Side-chain changes in a minibinder against TPD1 protein homolog 1-like

The target was TPD1 protein homolog 1-like, from Mesangiospermae.

Target sequence, possibly a single domain: MAATLYVLGLLLLIAFSQDVARAEGRALLQNGACTYEDITISNGVTGKHPSGIPIYSVVILNECDFPCNISNIRLRCGWFTSATLINPNGFRRLQYDDCLVNNGRPLLPGIAVSFHYTAQFLNPLSVSSADISC

Starting sequence of the 90-residue binder: NKKEMLKMMIMGMGAQEAFDIAARNGGDLDEEEFIKRMKKMFPLDPINKDLDVDIDEEEFEEMLKEIVEILKESPDMEAQLELYKEMMKQ

Folding the sequences together gives this model.
């Protein structure tokens, strides 16, 4: 009798622990506000300049499913170069390997900034930091 | 030589920075502001390491001053500046 209740009590504690861990895991996945990983960058050839140099199209999109604004988006851009002008309000270099998107202004959910650049080779771009406001 | 290639690369990449400086300064390219911006974009340690160039800070600053004079005297400066100003309105 006493041993049976003790075992049942242990089993209930184990089951409760598993339910709490699953709920905490689900809450982190569902309540995980957007991160800068919800910023997507499309960067690929879209044409050719009359000089024969490739033209690349870049689209930077806030794909967050939650109503978070993402601002002060910085990219790792290396030695980013373009033979043609780029609107600085959408994209500009701040320093080596540090480029600013949208002049720091927020991208609302589902909103994108886009630009073209002209270069011999694709210039890799990745998000280095951003501010998230939900 | 490698330093001359660096100068040409910086001049091409720095032209838009010069247009931005001039656009925000009544058409005048401020040399000190240009040098300040270019030193941030082209720090010497990564240049010497990644681009295999052996340039010190004094040589680099003199190179930047030469670039400013070339850009100020460029016959295309005014036309490119106007194109840049129109782009900024978009």
């Amino acid at each position: 009798m006493a041993a049976t209740l003790y075992v049942l009590g242990l089993l209930l504690l184990i089951a409760f622990s598993q339910d709490v861990a699953r709920a905490e895991g689900r809450a982190l996945l569902q309540n995980g506000a957007c991160t800068y990983e919800d910023i997507t960058i499309s960067n690929g050839v879209t044409g050719k300049h009359p000089s024969g140099i490739p033209i690349y199209s870049v689209v930077i999109l806030n794909e967050c499913d939650f109503p978070c604004n993402i601002s002060n988006i910085r990219l790792r851009c290396g030695w980013f170069t373009s033979a043609t002008l780029i609107n600085p309000n959408g994209f500009r270099r701040l320093q080596y390997d540090d480029c600013l998107v949208n002049n720091g202004r927020p991208l609302l959910p589902g909103i994108a900034v886009s630009f073209h650049y002209t270069a011999q080779f694709l210039n890799p771009l990745s998000v280095s930091s951003a501010d998230i406001s939900c | 030589n490698k330093k001359e290639m660096l100068k040409m690369m910086i001049m091409g990449m720095g032209a838009q920075e010069a247009f931005d400086i001039a656009a925000r300064n009544g058409g005048d390219l401020d040399e000190e502001e240009f040098i300040k911006r270019m030193k941030k974009m082209f720090p010497l340690d990564p240049i010497n390491k990644d681009l295999d160039v052996d340039i010190d800070e004094e040589e680099f600053e003199e190179m930047l001053k030469e670039i400013v004079e070339i850009l100020k005297e460029s016959p295309d400066m005014e036309a490119q500046l106007e194109l840049y100003k129109e782009m900024m309105k978009q």

Nothing was measured in the laboratory; all structures and effects on binding were computed.

Carrying L51F, the complex appeared more stable in the model than with the starting binder. L51, in the binder's third helix, had made no lasting contact, whereas phenylalanine packed against W79 in a target loop. Contact between the aromatic rings probably outweighed the loss of a main-chain hydrogen bond between binder K40 and target Y96. This design became the parent sequence, the one on which further changes were made and judged.

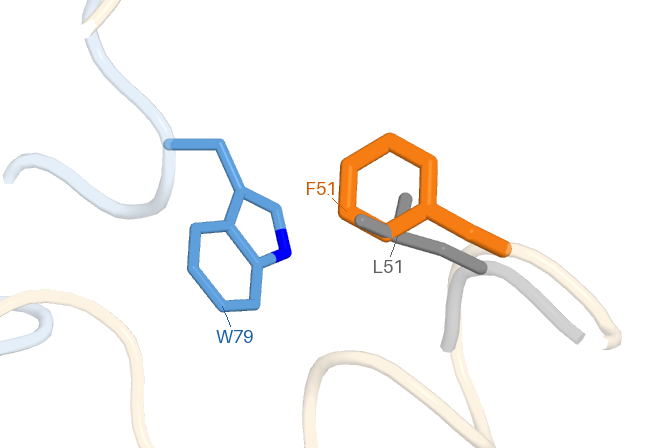
L51F beside target W79, with the old side chain gray, the new one orange and target residues blue. The close-ups each come from a single predicted structure, whose polar contacts are dashed; some don't hold up in repeat predictions, and the text doesn't count them.

M87E was expected to weaken binding greatly. In the binder's fifth helix, methionine had lain against target L85, I86 and N87, with a backbone hydrogen bond to N87. The glutamate design could not be placed reliably on the target. A charge was presumably ill suited to this largely nonpolar patch, and methionine stayed.

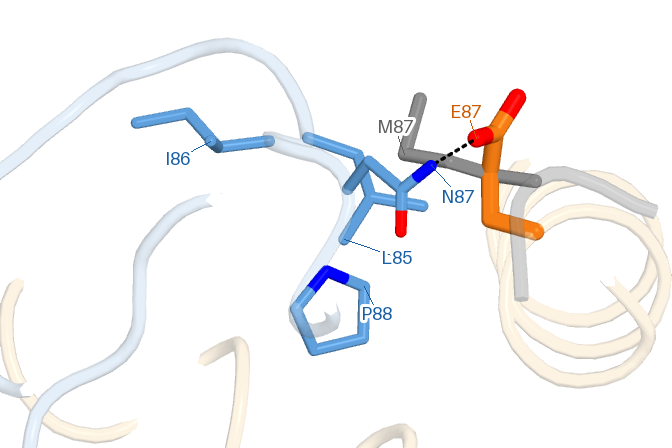
M87E with target L85, I86, N87 and P88.

With Y84H, the binder was predicted to hold the target far less well. The tyrosine, also in the fifth helix, had rested on target L85 and P88, and histidine gave no trustworthy binding arrangement. Its smaller, more polar ring may have covered these hydrophobic residues poorly. The change was dropped.

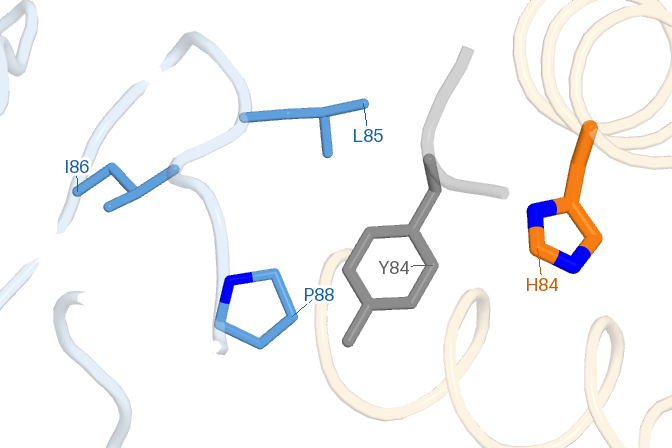
Y84H, laid onto the earlier design's pose, with target L85, I86 and P88.

The M41F design, modelled with the target, seemed a stronger binder. From the second helix, methionine and phenylalanine both packed on the target strand formed by R93, L94 and Q95, while binder D50 gained contact with target W79. A broad, rigid ring may have fitted the strand better than a flexible chain. M41F joined L51F in the parent sequence.

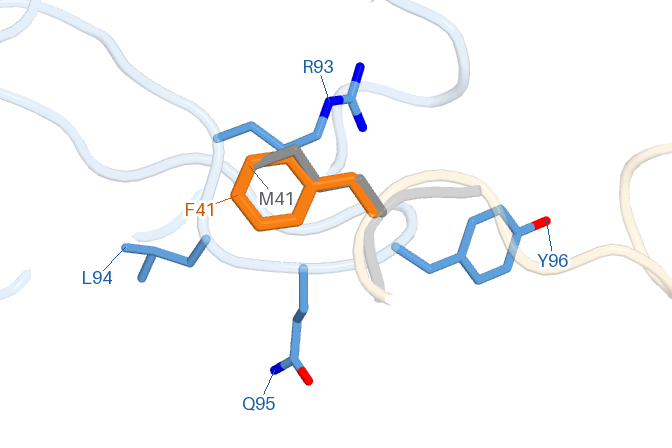
M41F against target R93, L94, Q95 and Y96.

Given L83E, the design was expected to roughly equal the parent sequence in binding. Both side chains at this fifth-helix position touched target L85. Glutamate could plausibly supply that contact through its methylene groups while leaving its charge in water. Leucine was retained.

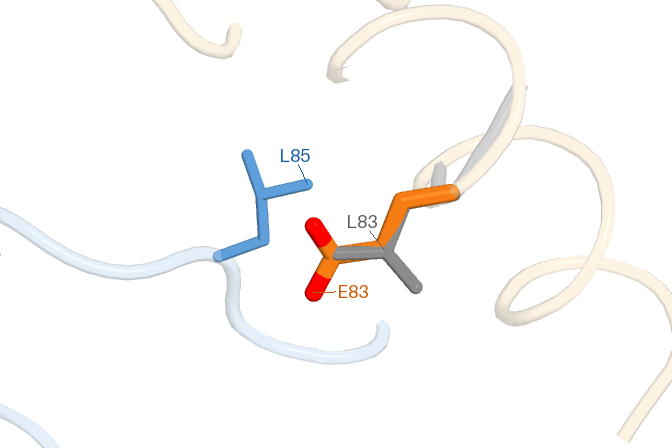
L83E beside target L85.

Carrying F41L, the modelled complex appeared far less stable than that of the parent sequence. Leucine still packed on target R93, L94 and Q95, and even added a main-chain hydrogen bond to Y96. The contacts did not explain the drop, though a branched side chain may have matched the strand less closely than a flat ring. F41 remained.

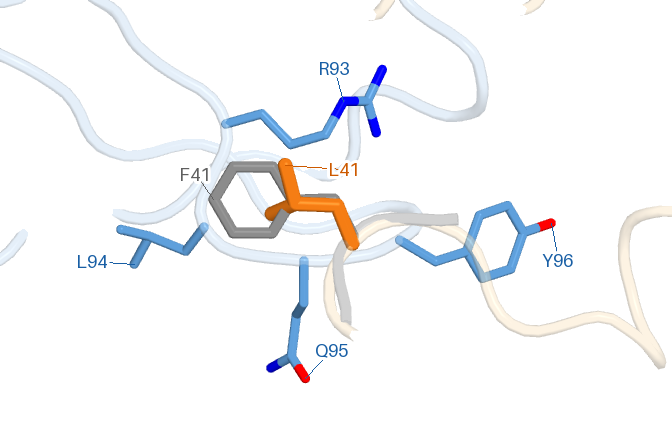
F41L with target R93, L94, Q95 and Y96, the old binder laid onto the new pose.

L83F was expected to leave binding much as it was. Phenylalanine met target L85 just as leucine and glutamate had, which suggested that the position cared little about size or charge. The change was not adopted.

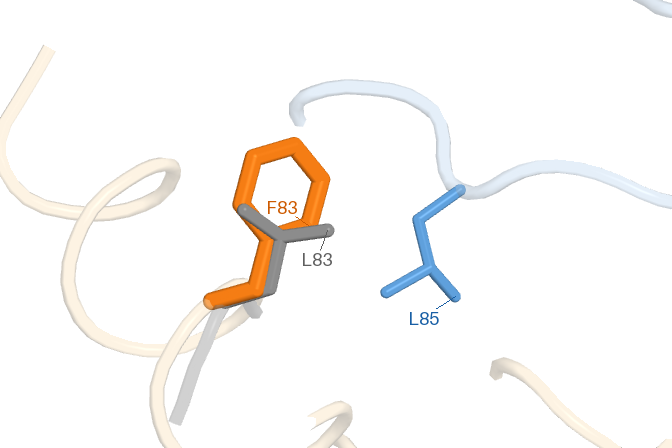
L83F beside target L85.

With P46A+D50S, the binder was predicted to bind less well. Both positions lay in the third helix. Alanine kept proline's contacts with target W79 and Y96, and serine kept aspartate's packing and hydrogen bond with W79. The unchanged contacts offered no explanation, and neither change could be blamed individually. Both were discarded.

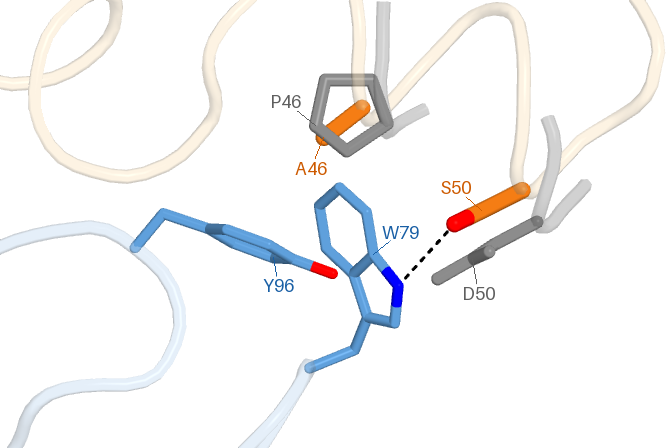
P46A+D50S with target W79 and Y96.

The F41I design seemed a weaker binder in the model. Isoleucine reached target R93 but not L94 or Q95, and binder F42 and D50 lost their packing on target R93 and W79, respectively. As with leucine, a branched aliphatic group seemed a poor substitute for the ring, although leucine had kept more contact and fared worse. Phenylalanine again stayed.

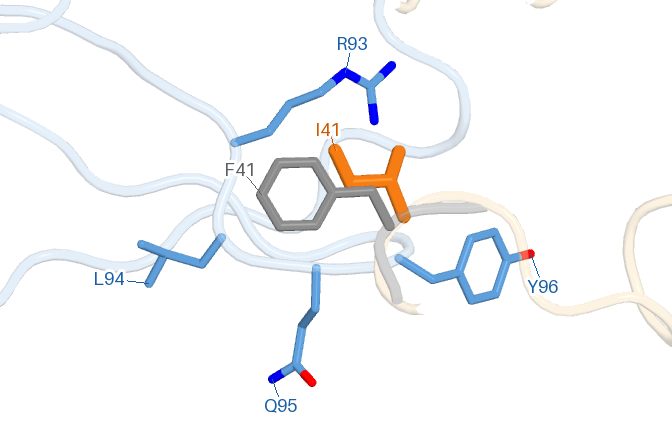
F41I against target R93, L94, Q95 and Y96.

Given F42A+E69K, the design was expected to surpass the parent sequence in binding. F42, in the loop after the second helix, had packed on target W79 and R93, whereas alanine only grazed W79. Position 69, in the fourth helix, made no persistent contact as either residue. The binder's first helix also altered its contacts: M9 gained packing on target W79 and T81 and a backbone hydrogen bond to T81, while M13 left target W79 and Q16 left target L85. Removing the ring may have let that helix resettle, but the charge reversal could also have contributed. Both changes entered the parent sequence.

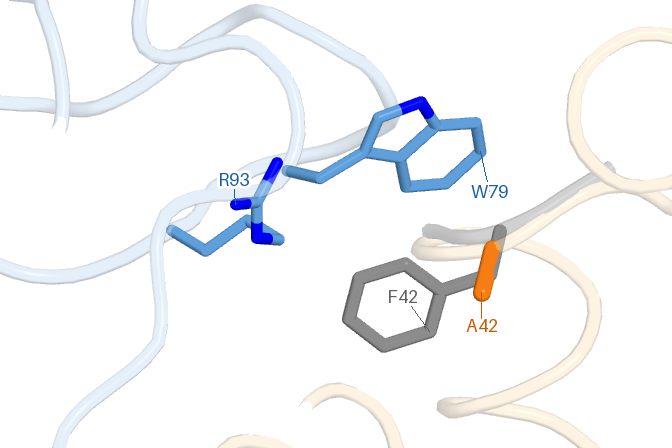
F42A with target W79 and R93.

Carrying M9N+G12T, the complex appeared much less stable, and the model found no dependable placement for the binder. In the first helix, M9 had engaged target W79 and T81, while G12 had only brushed target T81 and S82. Asparagine may have been too short and polar, or threonine may have crowded the loop; the pair did not distinguish these possibilities. Neither was kept.

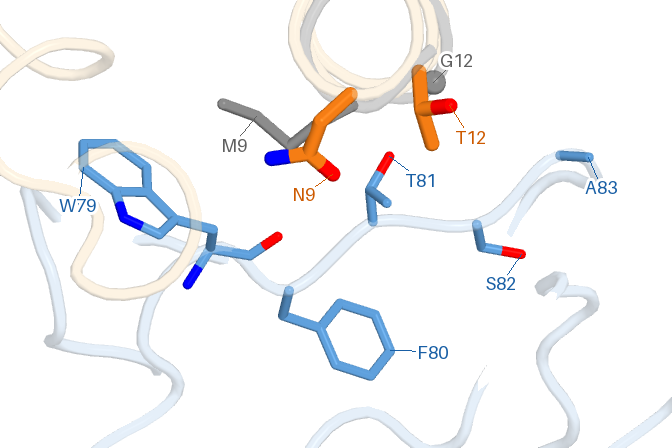
M9N+G12T, laid onto the earlier design's pose, with target W79, F80, T81, S82 and A83.

Q80F was expected to weaken binding sharply. The new ring in the fifth helix touched target L85, as glutamine had, but binder Y84 and M87 both lost that leucine, and M87 lost its backbone hydrogen bond to target N87. Binder A42 gained contact with target W79. The bulky ring seemed to displace its own neighbors, and glutamine was retained.

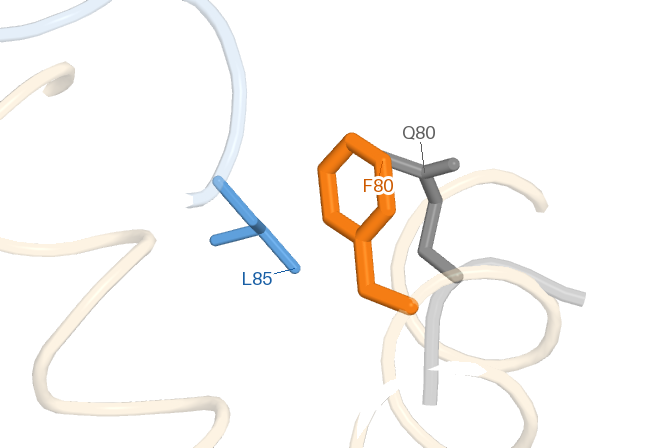
Q80F beside target L85.

With Q16L, the binder was predicted to bind far worse. This first-helix glutamine had packed on target I86 and hydrogen-bonded to its backbone. Leucine, unable to form that bond, lay against target L85 instead. Binder M13 regained target W79, but D50 stopped packing there and M9 lost its bond to target T81. Hydrophobic contact apparently could not replace the polar anchor, so the change was rejected.

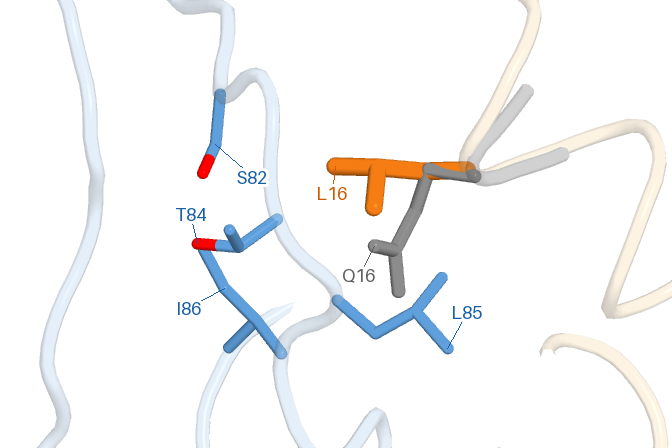
Q16L with target S82, T84, L85 and I86.

The F41D design, modelled in the complex, seemed a much weaker binder. Aspartate formed backbone hydrogen bonds with target R93 and Y96 but gave up the ring's packing along the strand. Binder K40 and P43 lost packing on target Q95 and Y96, respectively, and binder Q16 lost its bond to target I86. New contacts, including a hydrogen bond from binder D50 to target Y96, evidently did not compensate. The site again seemed to prefer a broad nonpolar face, and F41 stayed.

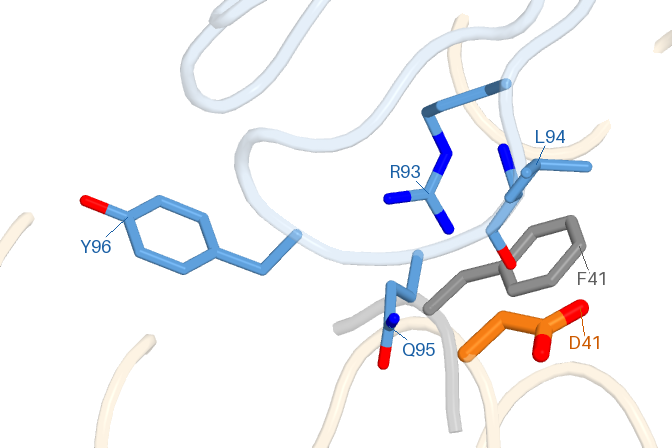
F41D against target R93, L94, Q95 and Y96.

Given A15D+D20Y, the design was expected to fall short of the parent sequence in binding. In the first helix, position 15 only skimmed target L85 before and after. Tyrosine packed on target P88, which D20 had scarcely reached, and on R92, but binder Q80 lost target L85. The cost could have come from a charge near that leucine or from the added bulk. Both changes were set aside.

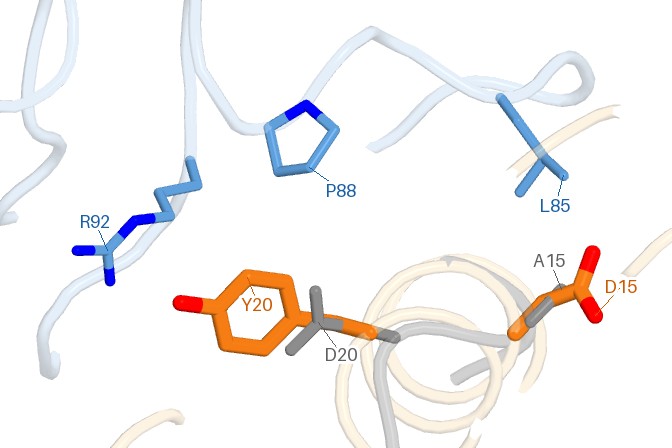
A15D+D20Y with target L85, P88 and R92.

Carrying Q16E, the modelled complex appeared far less stable. Glutamate left target I86 for a salt bridge with target R93, and binder E17 formed one too. Binder M9 and M13 lost their backbone hydrogen bonds to target T81, and binder D50 its packing on target W79. Like leucine, glutamate lacked a side-chain hydrogen-bond donor, which suggested that the amide had held the first helix in register. Glutamine remained.

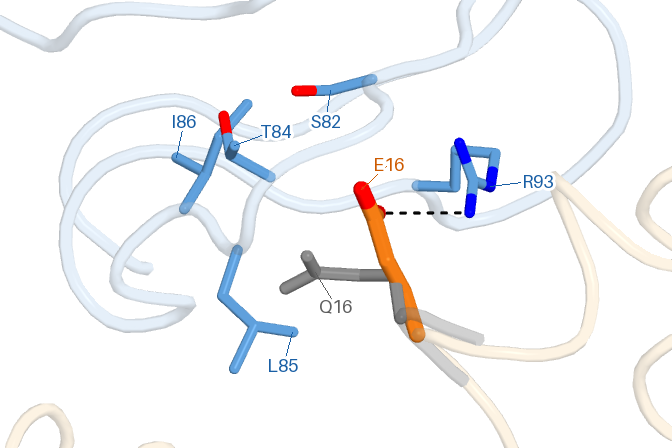
Q16E with target S82, T84, L85, I86 and R93.

Y84H, now made in the updated parent sequence, was expected to weaken binding greatly. Histidine kept target P88 but lost L85. Binder M13 and A42 gained target W79 and Q16 gained target L85, while M9 came away from target T81 and D50 stopped packing on target W79. Agreement across two backgrounds suggested that the larger ring was needed to span the loop, and tyrosine was kept.

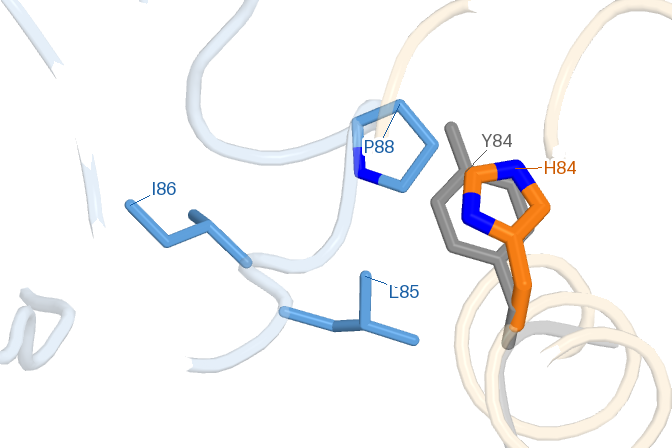
Y84H with target L85, I86 and P88.

With M13F+P46L, the binder was predicted to bind much more weakly. In the first helix, methionine had packed on target R93 and made a backbone hydrogen bond to T81. Phenylalanine packed on W79 and R93 and bonded to R93 instead. In the third helix, leucine kept target Y96 but lost proline's contact with W79. Despite small gains by binder Q16 and A42, binder M9 lost both target W79 and T81. Crowding around the tryptophan was a plausible cause, though it could not be assigned to one change. The pair was discarded.

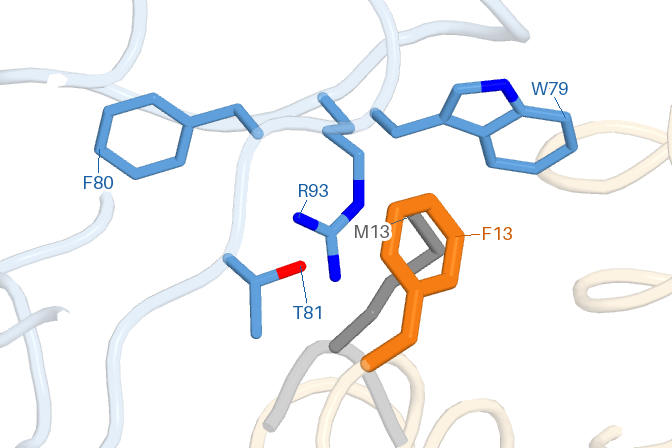
M13F with target W79, F80, T81 and R93.

The best design overall carried M41F+F42A+L51F+E69K. It was predicted to bind far better than the starting binder, with a confidently modelled interface.

Its sequence: NKKEMLKMMIMGMGAQEAFDIAARNGGDLDEEEFIKRMKKFAPLDPINKDFDVDIDEEEFEEMLKEIVKILKESPDMEAQLELYKEMMKQ

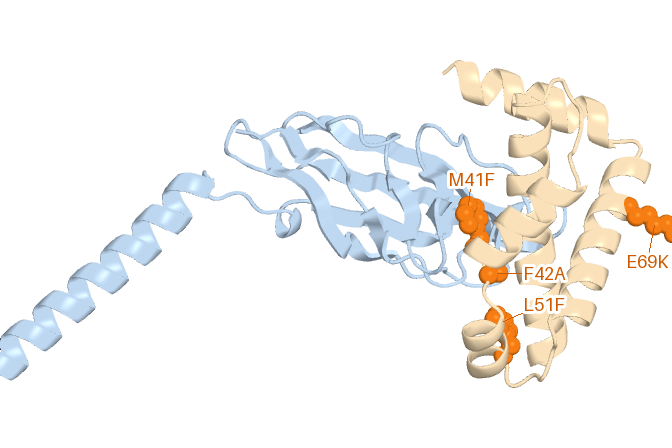
The whole final complex, with the target pale blue, the binder pale orange and side chains that differ from the start as orange spheres.

The predictions favored a binder that covered three parts of this target. Around target W79 and T81, they favored phenylalanine at binder position 51 alongside M9, M13, P46, I47 and D50, and accommodated a small residue at 42. Along the target strand from R93 to Q95, they favored an aromatic ring at binder position 41 over methionine, branched chains or aspartate, with binder K40 and P43 holding the adjoining target Y96. On the target loop from L85 to N89, they favored tyrosine at binder position 84 and methionine at 87, supported by F19, Q80 and M88, with a neutral amide at 16 bonding to the backbone of target I86. Binder position 83 tolerated varied chemistry. The predictions disfavored acidic residues at binder positions 16, 41 and 87, leucine at 16, histidine at 84 and a bulky ring at 80, and new salt bridges or hydrogen bonds did not rescue designs that gave up established contacts.